The target is the ATP-cone domain of the transcriptional repressor NrdR from Coxiella burnetii.

Target sequence, numbered from 1 along the chain: PRIIKRDGRRSAFDEEKLRAGLLKALEKRPISTEQIETAVQRIIHKLRARGECEVSSQWLGELVMDELRALDEVAYVRFASVYRSFQDINA

Starting nanobody, also numbered from 1 straight along the chain: QVQLVESGGGLVQAGGSLTLSCVASGRAFSSLAMGWFRQAPGKEREFVAAIFWIFDPTNYADSVKGRFTISRDDAKNTVYLQMNSLKPEETAVYYCAAAGPDGRGIGVEDMAYWGQGTQVTVSS

In silico complex, binder last:
């Protein structure tokens, strides 16, 4: 599916980019690569189950945050804090 | 260790364009955000632009919106800053930066990793 960003731009979903980013968010946390891969597969499954050709980046970001919260609260808080710096798209 | 190497700076006439590149090496991927900052002589380092690691949302200083574009190429571990319609007051050393593990925003204080900088000079 394609990702519709808040400013209207579109990009293709990239599984490897998602995986790399979760690794970055969970660096130095006690989370195995197997746990991270399982989270990646759950996100992909939910994307496919939704059945839409386009999804919002906001919806996908919430999905990523849900998985991070389930894995590690510290990583979740950091991710959410930094991500909020990008939510205000100026006109 | 995280190392950031900028390139692409130089001399350009007002109204011209430059593309800056920042290649990240080592453990640069501990960062949720990367960005560009600049420091003119006698002034404090100021925010220019930042990009988030996933889905590439961006944020720009008001002074550069519509003229500068930040982007990234994850395969090359590189972040770019396309600068168009350059003004003489944008003459500065431009720094690539990456957020630290404890950084909670995209300000100077949130960046743990810095490049050595690349000089951009915009002549009138």

Both the complex structures and the verdicts on binding come from computer prediction, not from measurement.

What happens if the starting nanobody, the first template, takes R27D and I54T in CDR1 and CDR2, with G105F in CDR3? Arg27 sits loosely near the target's Glu27, Ile54 packs against the target's Leu18, Val64 and Phe79, and Gly105 grazes its Val82 and Ser85.

The set is predicted to be deleterious, and the template stays. The model finds no dependable placement for this variant, so there are no new contacts to read. One likely factor is Thr54, smaller and more polar than isoleucine in a greasy spot, though three edits change together.

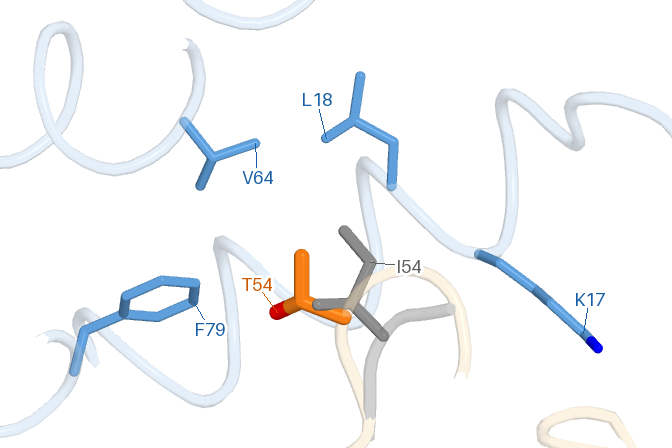
Close-up of I54T, with the old side chain in gray, the new one in orange and the target's Lys17, Leu18, Val64 and Phe79 in blue. The close-ups each come from a single predicted structure, whose polar contacts are dashed; some don't hold up in repeat predictions, and the text doesn't count them.

How does the same template respond to S31T in CDR1 and P57L in CDR2? Ser31 lies at the edge of the target's Lys24, while Pro57 packs on its Phe86.

The step is predicted to be neutral, so the template is unchanged. Thr31 still only grazes Lys24. Leu57 keeps Phe86 and adds the target's Tyr83, and nearby Phe55 and Asn59 pick up its Gly61 and Ile89. Both edits are mild in size and polarity, which probably explains the small effect.

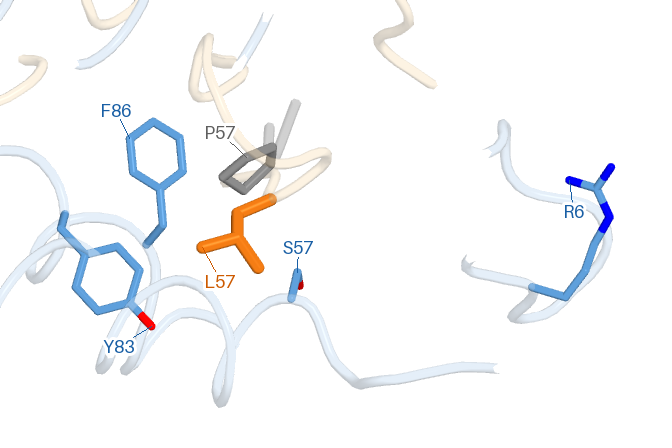
Close-up of P57L with the target's Arg6, Ser57, Tyr83 and Phe86.

Now consider two CDR1 edits, R27F and S30N. Arg27 has its loose contact with the target's Glu27, and Ser30 lightly touches Lys24 and Glu27. Does an aromatic ring beside a larger polar group change the modelled interaction?

Hardly: its strength is about the same, and the template stays. Phe27 now packs on Lys24, and Asn30 sits lightly by Ala20 and Lys24. In CDR2, Trp53 gains a backbone hydrogen bond to the target's Lys17 and packing on Lys17 and Leu18, but Ile54 loses Phe79. The gains and the loss may roughly cancel.

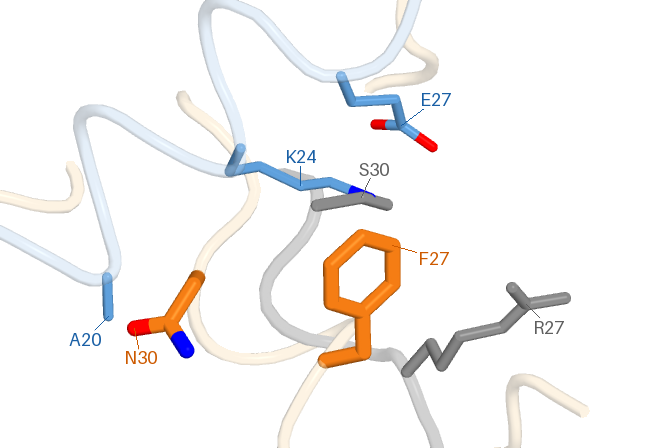
Close-up of S30N and R27F, with the old binder laid onto the new pose, near the target's Ala20, Lys24 and Glu27.

What do L32E in CDR1 and I54M in CDR2 do together? Leu32 packs on the target's Ala25, Arg78, Phe79 and Val82; Ile54 covers Leu18, Val64 and Phe79.

This pair is a better predicted binder and becomes the new template. Glu32 gives up the greasy contacts of leucine for a salt bridge with Lys24, a natural match of opposite charges and a plausible source of the gain. Met54 keeps Val64 and Phe79, trading Leu18 for Tyr83. Ser31 now packs on Lys24, and Trp53 bonds through its backbone to Lys17 and packs on Leu18. The pair is not separated, so neither edit can claim the credit.

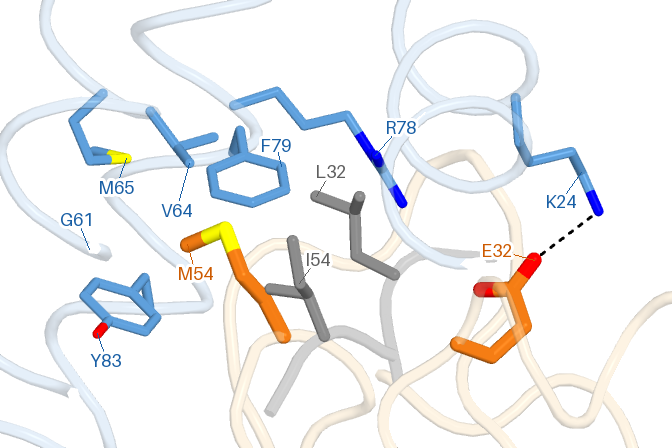
Close-up of I54M and L32E with the target's Lys24, Gly61, Val64, Met65, Arg78, Phe79 and Tyr83.

With Glu32 in place, what follows from S31R and E32V in CDR1 plus G103L in CDR3? Ser31 packs on the target's Lys24, Glu32 forms a salt bridge with the same lysine, and Gly103 makes a backbone hydrogen bond to Arg78.

The variant is expected to be a far weaker binder, and the template holds. No trustworthy arrangement of the complex emerges. Near Lys24, the set removes a negative charge and adds a positive one, so repulsion is a reasonable suspicion; G103L may contribute as well.

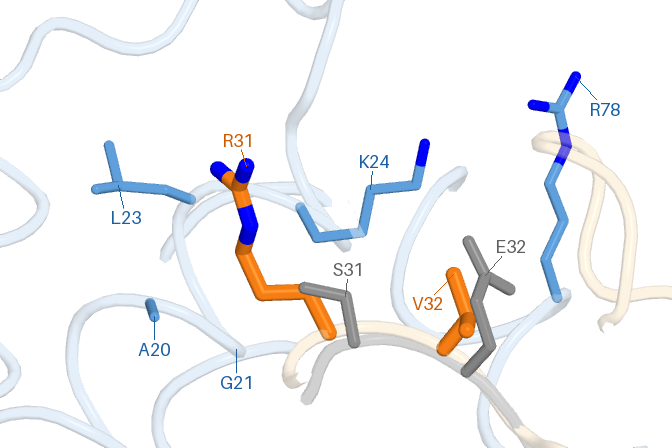
Close-up of S31R and E32V with the target's Ala20, Gly21, Leu23, Lys24 and Arg78.

Can CDR2 accept F55M while CDR3 takes G103D and G105A? Phe55 packs on the target's Ile3, Ser57, Leu60 and Gly61. Gly103 has its backbone bond to Arg78, and Gly105 lightly meets Val82 and Ser85.

The set is predicted to be strongly deleterious, leaving the template as it was. The model cannot place the variant with any certainty. Gly103 has now been replaced in two failing sets, by leucine and by aspartate, so a side chain of any kind may be too bulky there, but neither set isolates it.

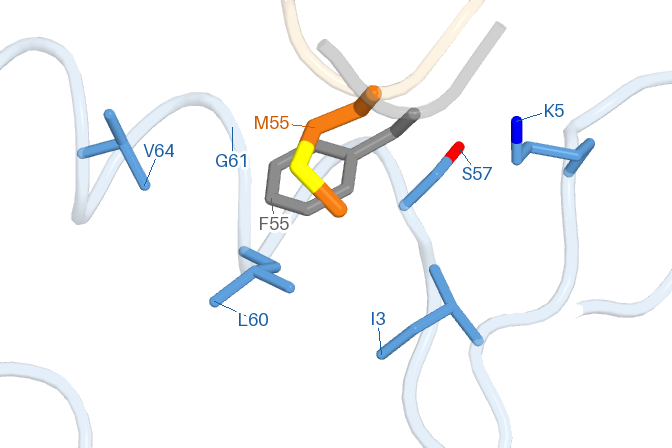
Close-up of F55M with the target's Ile3, Lys5, Ser57, Leu60, Gly61 and Val64.

What is the effect of F52P and P57S in CDR2 with P101Q in CDR3? Phe52 packs on the target's Phe79, Val82, Tyr83 and Phe86; Pro57 lies on Tyr83 and Phe86; Pro101 offers a backbone hydrogen bond to Arg78.

Affinity is expected to fall sharply, and the template remains. The predicted position of the binder is too uncertain to interpret. Proline is much smaller than phenylalanine and probably cannot cover the same greasy patch, though the other two edits may share the blame.

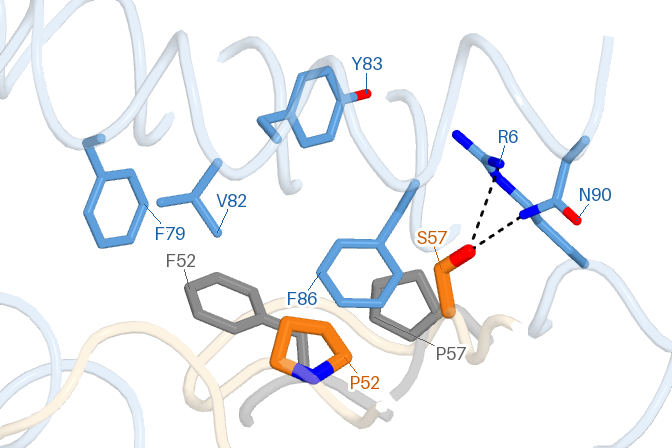
Close-up of F52P and P57S with the target's Arg6, Phe79, Val82, Tyr83, Phe86 and Asn90.

Next, E32D in CDR1, A50V in CDR2 and P101R in CDR3. Glu32 holds its salt bridge with the target's Lys24, Ala50 packs on Phe86, and Pro101 bonds through its backbone to Arg78. Is a shorter acid, a larger greasy group and a new positive charge a good combination?

It is a poorer predicted binder, so the template stays. Arg101 keeps the backbone bond and adds a salt bridge with the target's Glu27, and Val50 still packs on Phe86. Asp32, however, has no lasting contact, perhaps because it is too short to reach Lys24. Ala33 also loses Phe86, Trp53 loses Leu18, and Asp56 loses a backbone bond to Arg9.

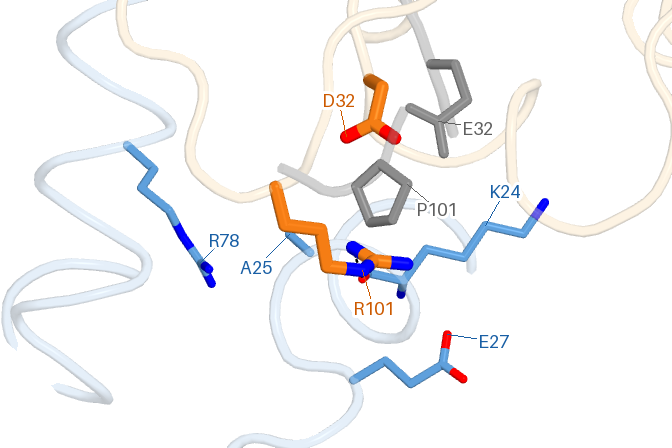
Close-up of P101R and E32D with the target's Lys24, Ala25, Glu27 and Arg78.

Suppose Ser31 in CDR1, packed on the target's Lys24, becomes tyrosine, and Pro57 in CDR2, packed on Tyr83 and Phe86, becomes lysine. How do S31Y and P57K fare?

They are predicted to be strongly deleterious together, and the template is kept. Yet both new residues hold their predecessors' contacts, and Asp102 even gains a salt bridge with the target's Arg78. Among the losses, Trp53 no longer packs on Leu18 or Phe79. These contacts do not account for so large a drop.

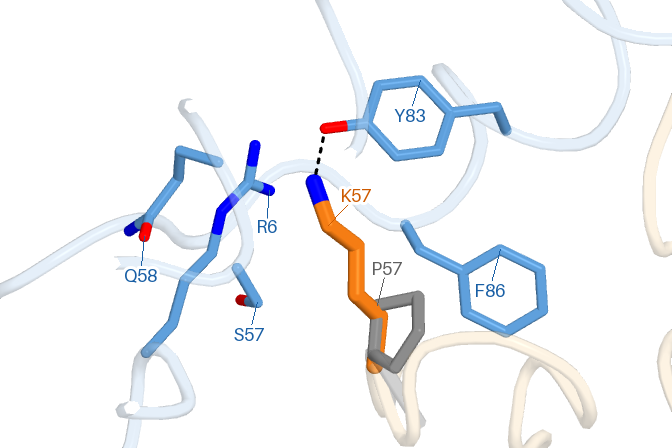
Close-up of P57K with the target's Arg6, Ser57, Gln58, Tyr83 and Phe86.

What if E32D returns, this time with F55I in CDR2? Glu32 pairs with the target's Lys24, and Phe55 packs on Ile3, Ser57, Leu60 and Gly61.

The modelled interaction becomes much weaker, and the template does not change. No reliable pose is available to show where the new side chains go. Asp32 carries the right charge on a shorter arm, which may again leave Lys24 poorly matched; the share due to Ile55 is unknown.

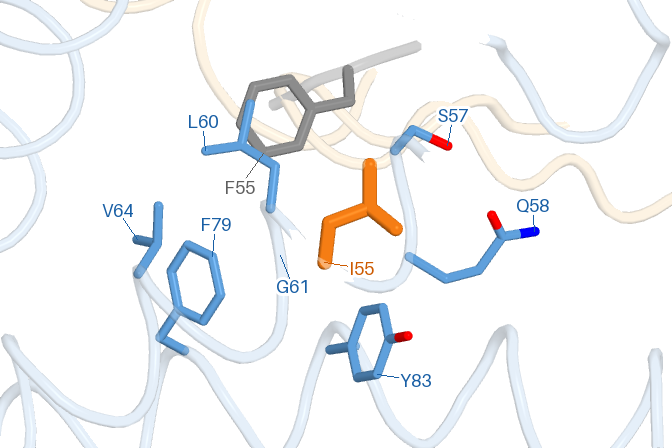
Close-up of F55I with the target's Ser57, Gln58, Leu60, Gly61, Val64, Phe79 and Tyr83.

How much depends on charge at Asp56 in CDR2 and Arg104 in CDR3? Asp56 forms salt bridges with the target's Lys5 and Lys17 and a backbone bond to Arg9. Arg104 packs on Arg78 and Ser81, with a backbone bond to Ser81. The edits are D56W and R104E.

The pair is expected to reduce affinity by a wide margin, so the template stands. The model loses its clear view of the complex. Tryptophan has no charge to offer the two lysines, a likely cost, although R104E reverses a charge at the same time.

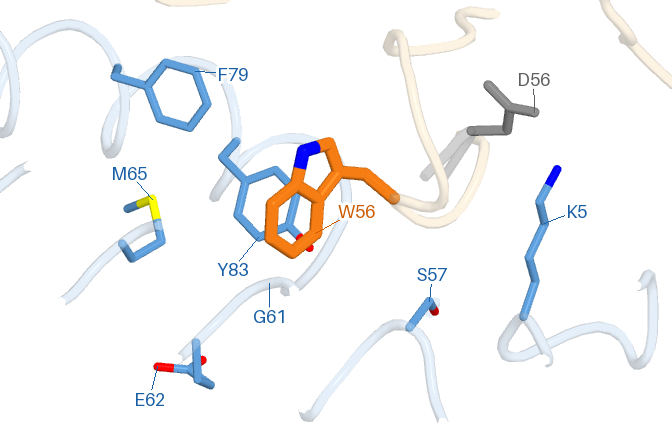
Close-up of D56W, with the variant laid onto the earlier design's pose, near the target's Lys5, Ser57, Gly61, Glu62, Met65, Phe79 and Tyr83.

In the greasy centre of CDR2, what do F52M and M54S bring? Phe52 covers the target's Phe79, Val82, Tyr83 and Phe86, and Met54 covers Val64, Phe79 and Tyr83.

A far weaker binder is expected, and the template is retained. Once more the placement is unresolved. Serine is small and polar, poorly suited to the greasy surroundings of Met54, much as Thr54 seemed to be. This step alone cannot clear or condemn F52M.

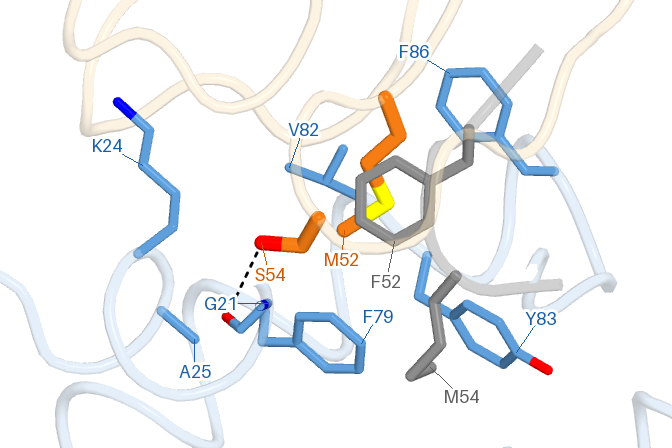
Close-up of F52M and M54S with the target's Gly21, Lys24, Ala25, Phe79, Val82, Tyr83 and Phe86.

And if the neighbours change as I51L and F52I? In CDR2, Ile51 only skims the target's Phe86, whereas Phe52 packs on Phe79, Val82, Tyr83 and Phe86.

This too is predicted to be highly deleterious; the template carries on. The variant has no pose worth reading in detail. Isoleucine is greasy but shorter than phenylalanine, so it may leave part of the patch uncovered. I51L, at a lightly used position, cannot be ruled out.

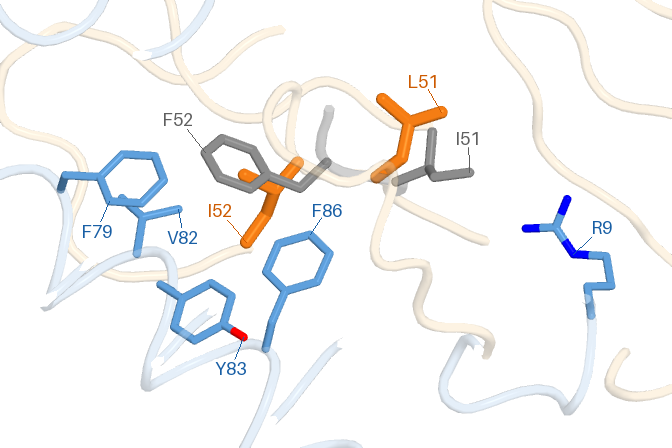
Close-up of F52I and I51L with the target's Arg9, Phe79, Val82, Tyr83 and Phe86.

What about three CDR2 edits at once, F52M, W53F and N59Q? Phe52 has its four greasy partners. Trp53 bonds through its backbone to the target's Lys17 and packs on Lys17, Leu18, Gly21 and Phe79. Asn59 reaches the backbone of Ser85 with its side chain and packs on Phe86 and Ile89.

The trio is expected to enhance affinity and becomes the template. Met52 retains all four partners, consistent with its long, greasy side chain. Phe53 keeps the backbone bond and packs on Lys17, Ala20 and Gly21, while Gln59 preserves the Ser85 bond and Phe86. Some contacts disappear, including Ser31 with Lys24, so the contact changes do not explain the improvement itself.

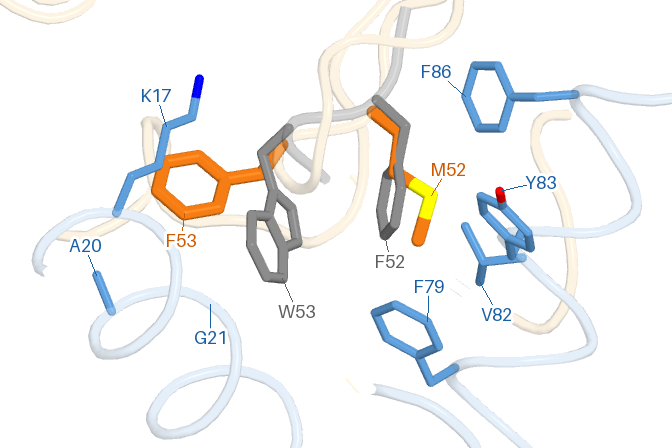
Close-up of W53F and F52M with the target's Lys17, Ala20, Gly21, Phe79, Val82, Tyr83 and Phe86.

Turning to CDR3, what do D102N and I106S do? Asp102 sits just within reach of the target's Arg78, and Ile106 packs on Ser85 and Phe86.

The pair is a poorer predicted binder, and the template stays put. Asn102 keeps the same loose contact, but Ser106 retains only Phe86. Serine's smaller, more polar side chain plausibly gives weaker greasy cover.

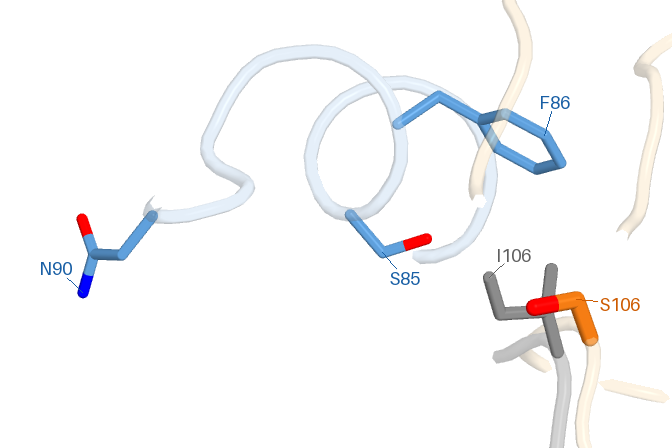
Close-up of I106S with the target's Ser85, Phe86 and Asn90.

Do two tyrosines help at the rim, through R27Y in CDR1 and T58Y in CDR2? Arg27 is loosely near the target's Lys24 and Glu27, and Thr58 merely grazes Phe86.

The modelled interaction gets much weaker, and the template is unchanged. The binder's position cannot be predicted firmly. Tyr58 is far larger than threonine and may crowd its surroundings; an aromatic at 27 was neutral earlier as phenylalanine, though in another background.

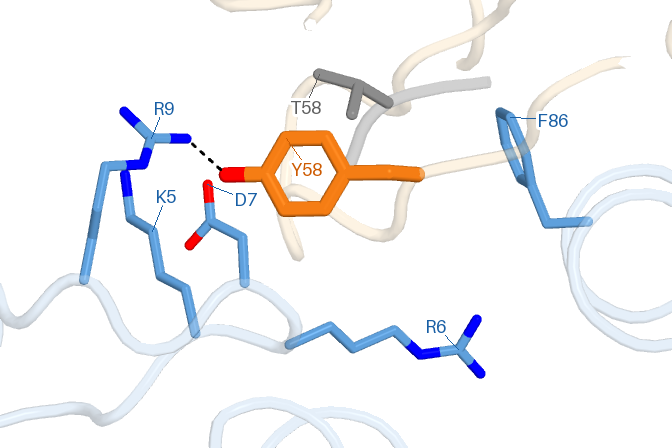
Close-up of T58Y with the target's Lys5, Arg6, Asp7, Arg9 and Phe86.

What comes of F55L in CDR2 with A99L in CDR3? Phe55 packs on the target's Ser57, Leu60, Gly61 and Val64, while Ala99 has no steady partner there.

The two are predicted to be beneficial together and join the template. Leu55 has a narrower set of contacts, Leu60 and Tyr83, but Leu99 now packs on Val82. That added greasy contact may help. Phe29 also gains a backbone bond to Lys24, and Met54 reaches Leu22, while Arg104 loses its packing on Arg78 and Ser81.

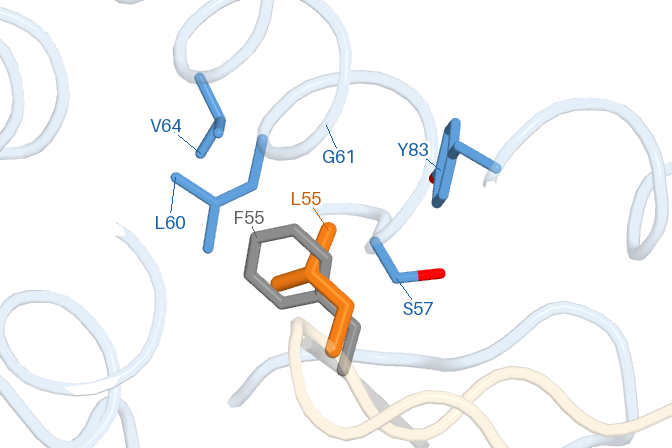
Close-up of F55L with the target's Ser57, Leu60, Gly61, Val64 and Tyr83.

Finally, what do F29L in CDR1 and D102N in CDR3 change? Phe29 uses its backbone to bond to the target's Lys24, and Asp102 lightly touches Arg78.

The pair is expected to be a stronger binder and is carried forward. Leu29 keeps the backbone bond, and Asn102 the light touch. Elsewhere, Ser30 gains a hydrogen bond to Glu27, and Glu32 packs on Ala25. The edited residues' own contacts barely change, so the reason for the gain remains open.

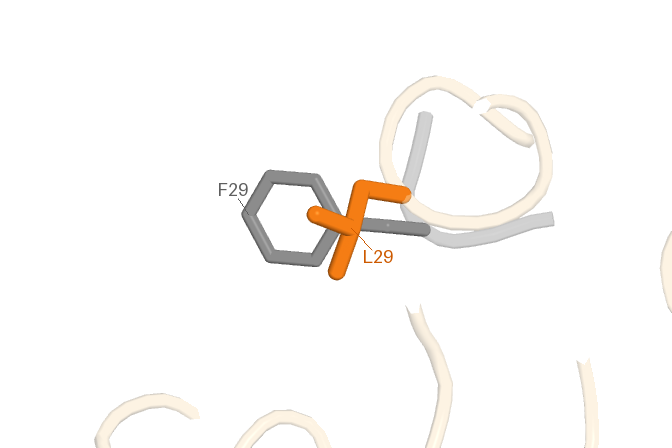
Close-up of F29L, with no target residue close enough to be drawn.

This last template is the overall best, with a large predicted improvement over the starting nanobody: QVQLVESGGGLVQAGGSLTLSCVASGRALSSEAMGWFRQAPGKEREFVAAIMFMLDPTQYADSVKGRFTISRDDAKNTVYLQMNSLKPEETAVYYCAALGPNGRGIGVEDMAYWGQGTQVTVSS

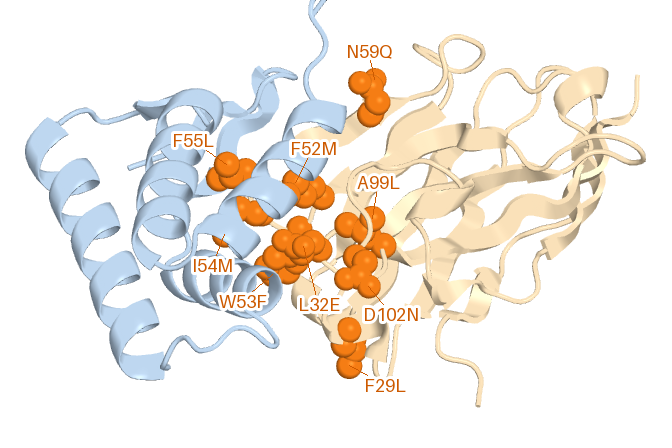
The whole final complex, with the target in pale blue, the binder in pale orange and the side chains that differ from the start as orange spheres.

The predictions favor a binder that lays a greasy CDR2 surface on this target and surrounds it with well-placed charge. Position 52 wants a long, greasy side chain: phenylalanine and methionine both cover Phe79, Val82, Tyr83 and Phe86, while the sets with proline or isoleucine fail. Position 54 favors isoleucine or methionine over threonine or serine. At 55, leucine works alongside Leu99, but the sets with methionine or isoleucine do poorly. Ile106 is best left greasy against Phe86.

Charge matters at the edges. Asp56 and Asp74 face Lys17 in the final model, and Asp56 also pairs with Lys5, so negative charge suits both places. Glu32 first pairs with Lys24 and finally with Arg78; both sets with the shorter aspartate are worse. At 59, asparagine or glutamine can hold the backbone of Ser85.

In CDR3, the backbones of Gly100, Pro101 and Gly103 all bond to Arg78, and it seems prudent to keep Gly103 bare. It also seems wise to avoid extra positive charge near Lys24, polar groups in the greasy centre and a bulky residue at 58. Most of these edits were tried in company, so each lesson is a lean, not a proof.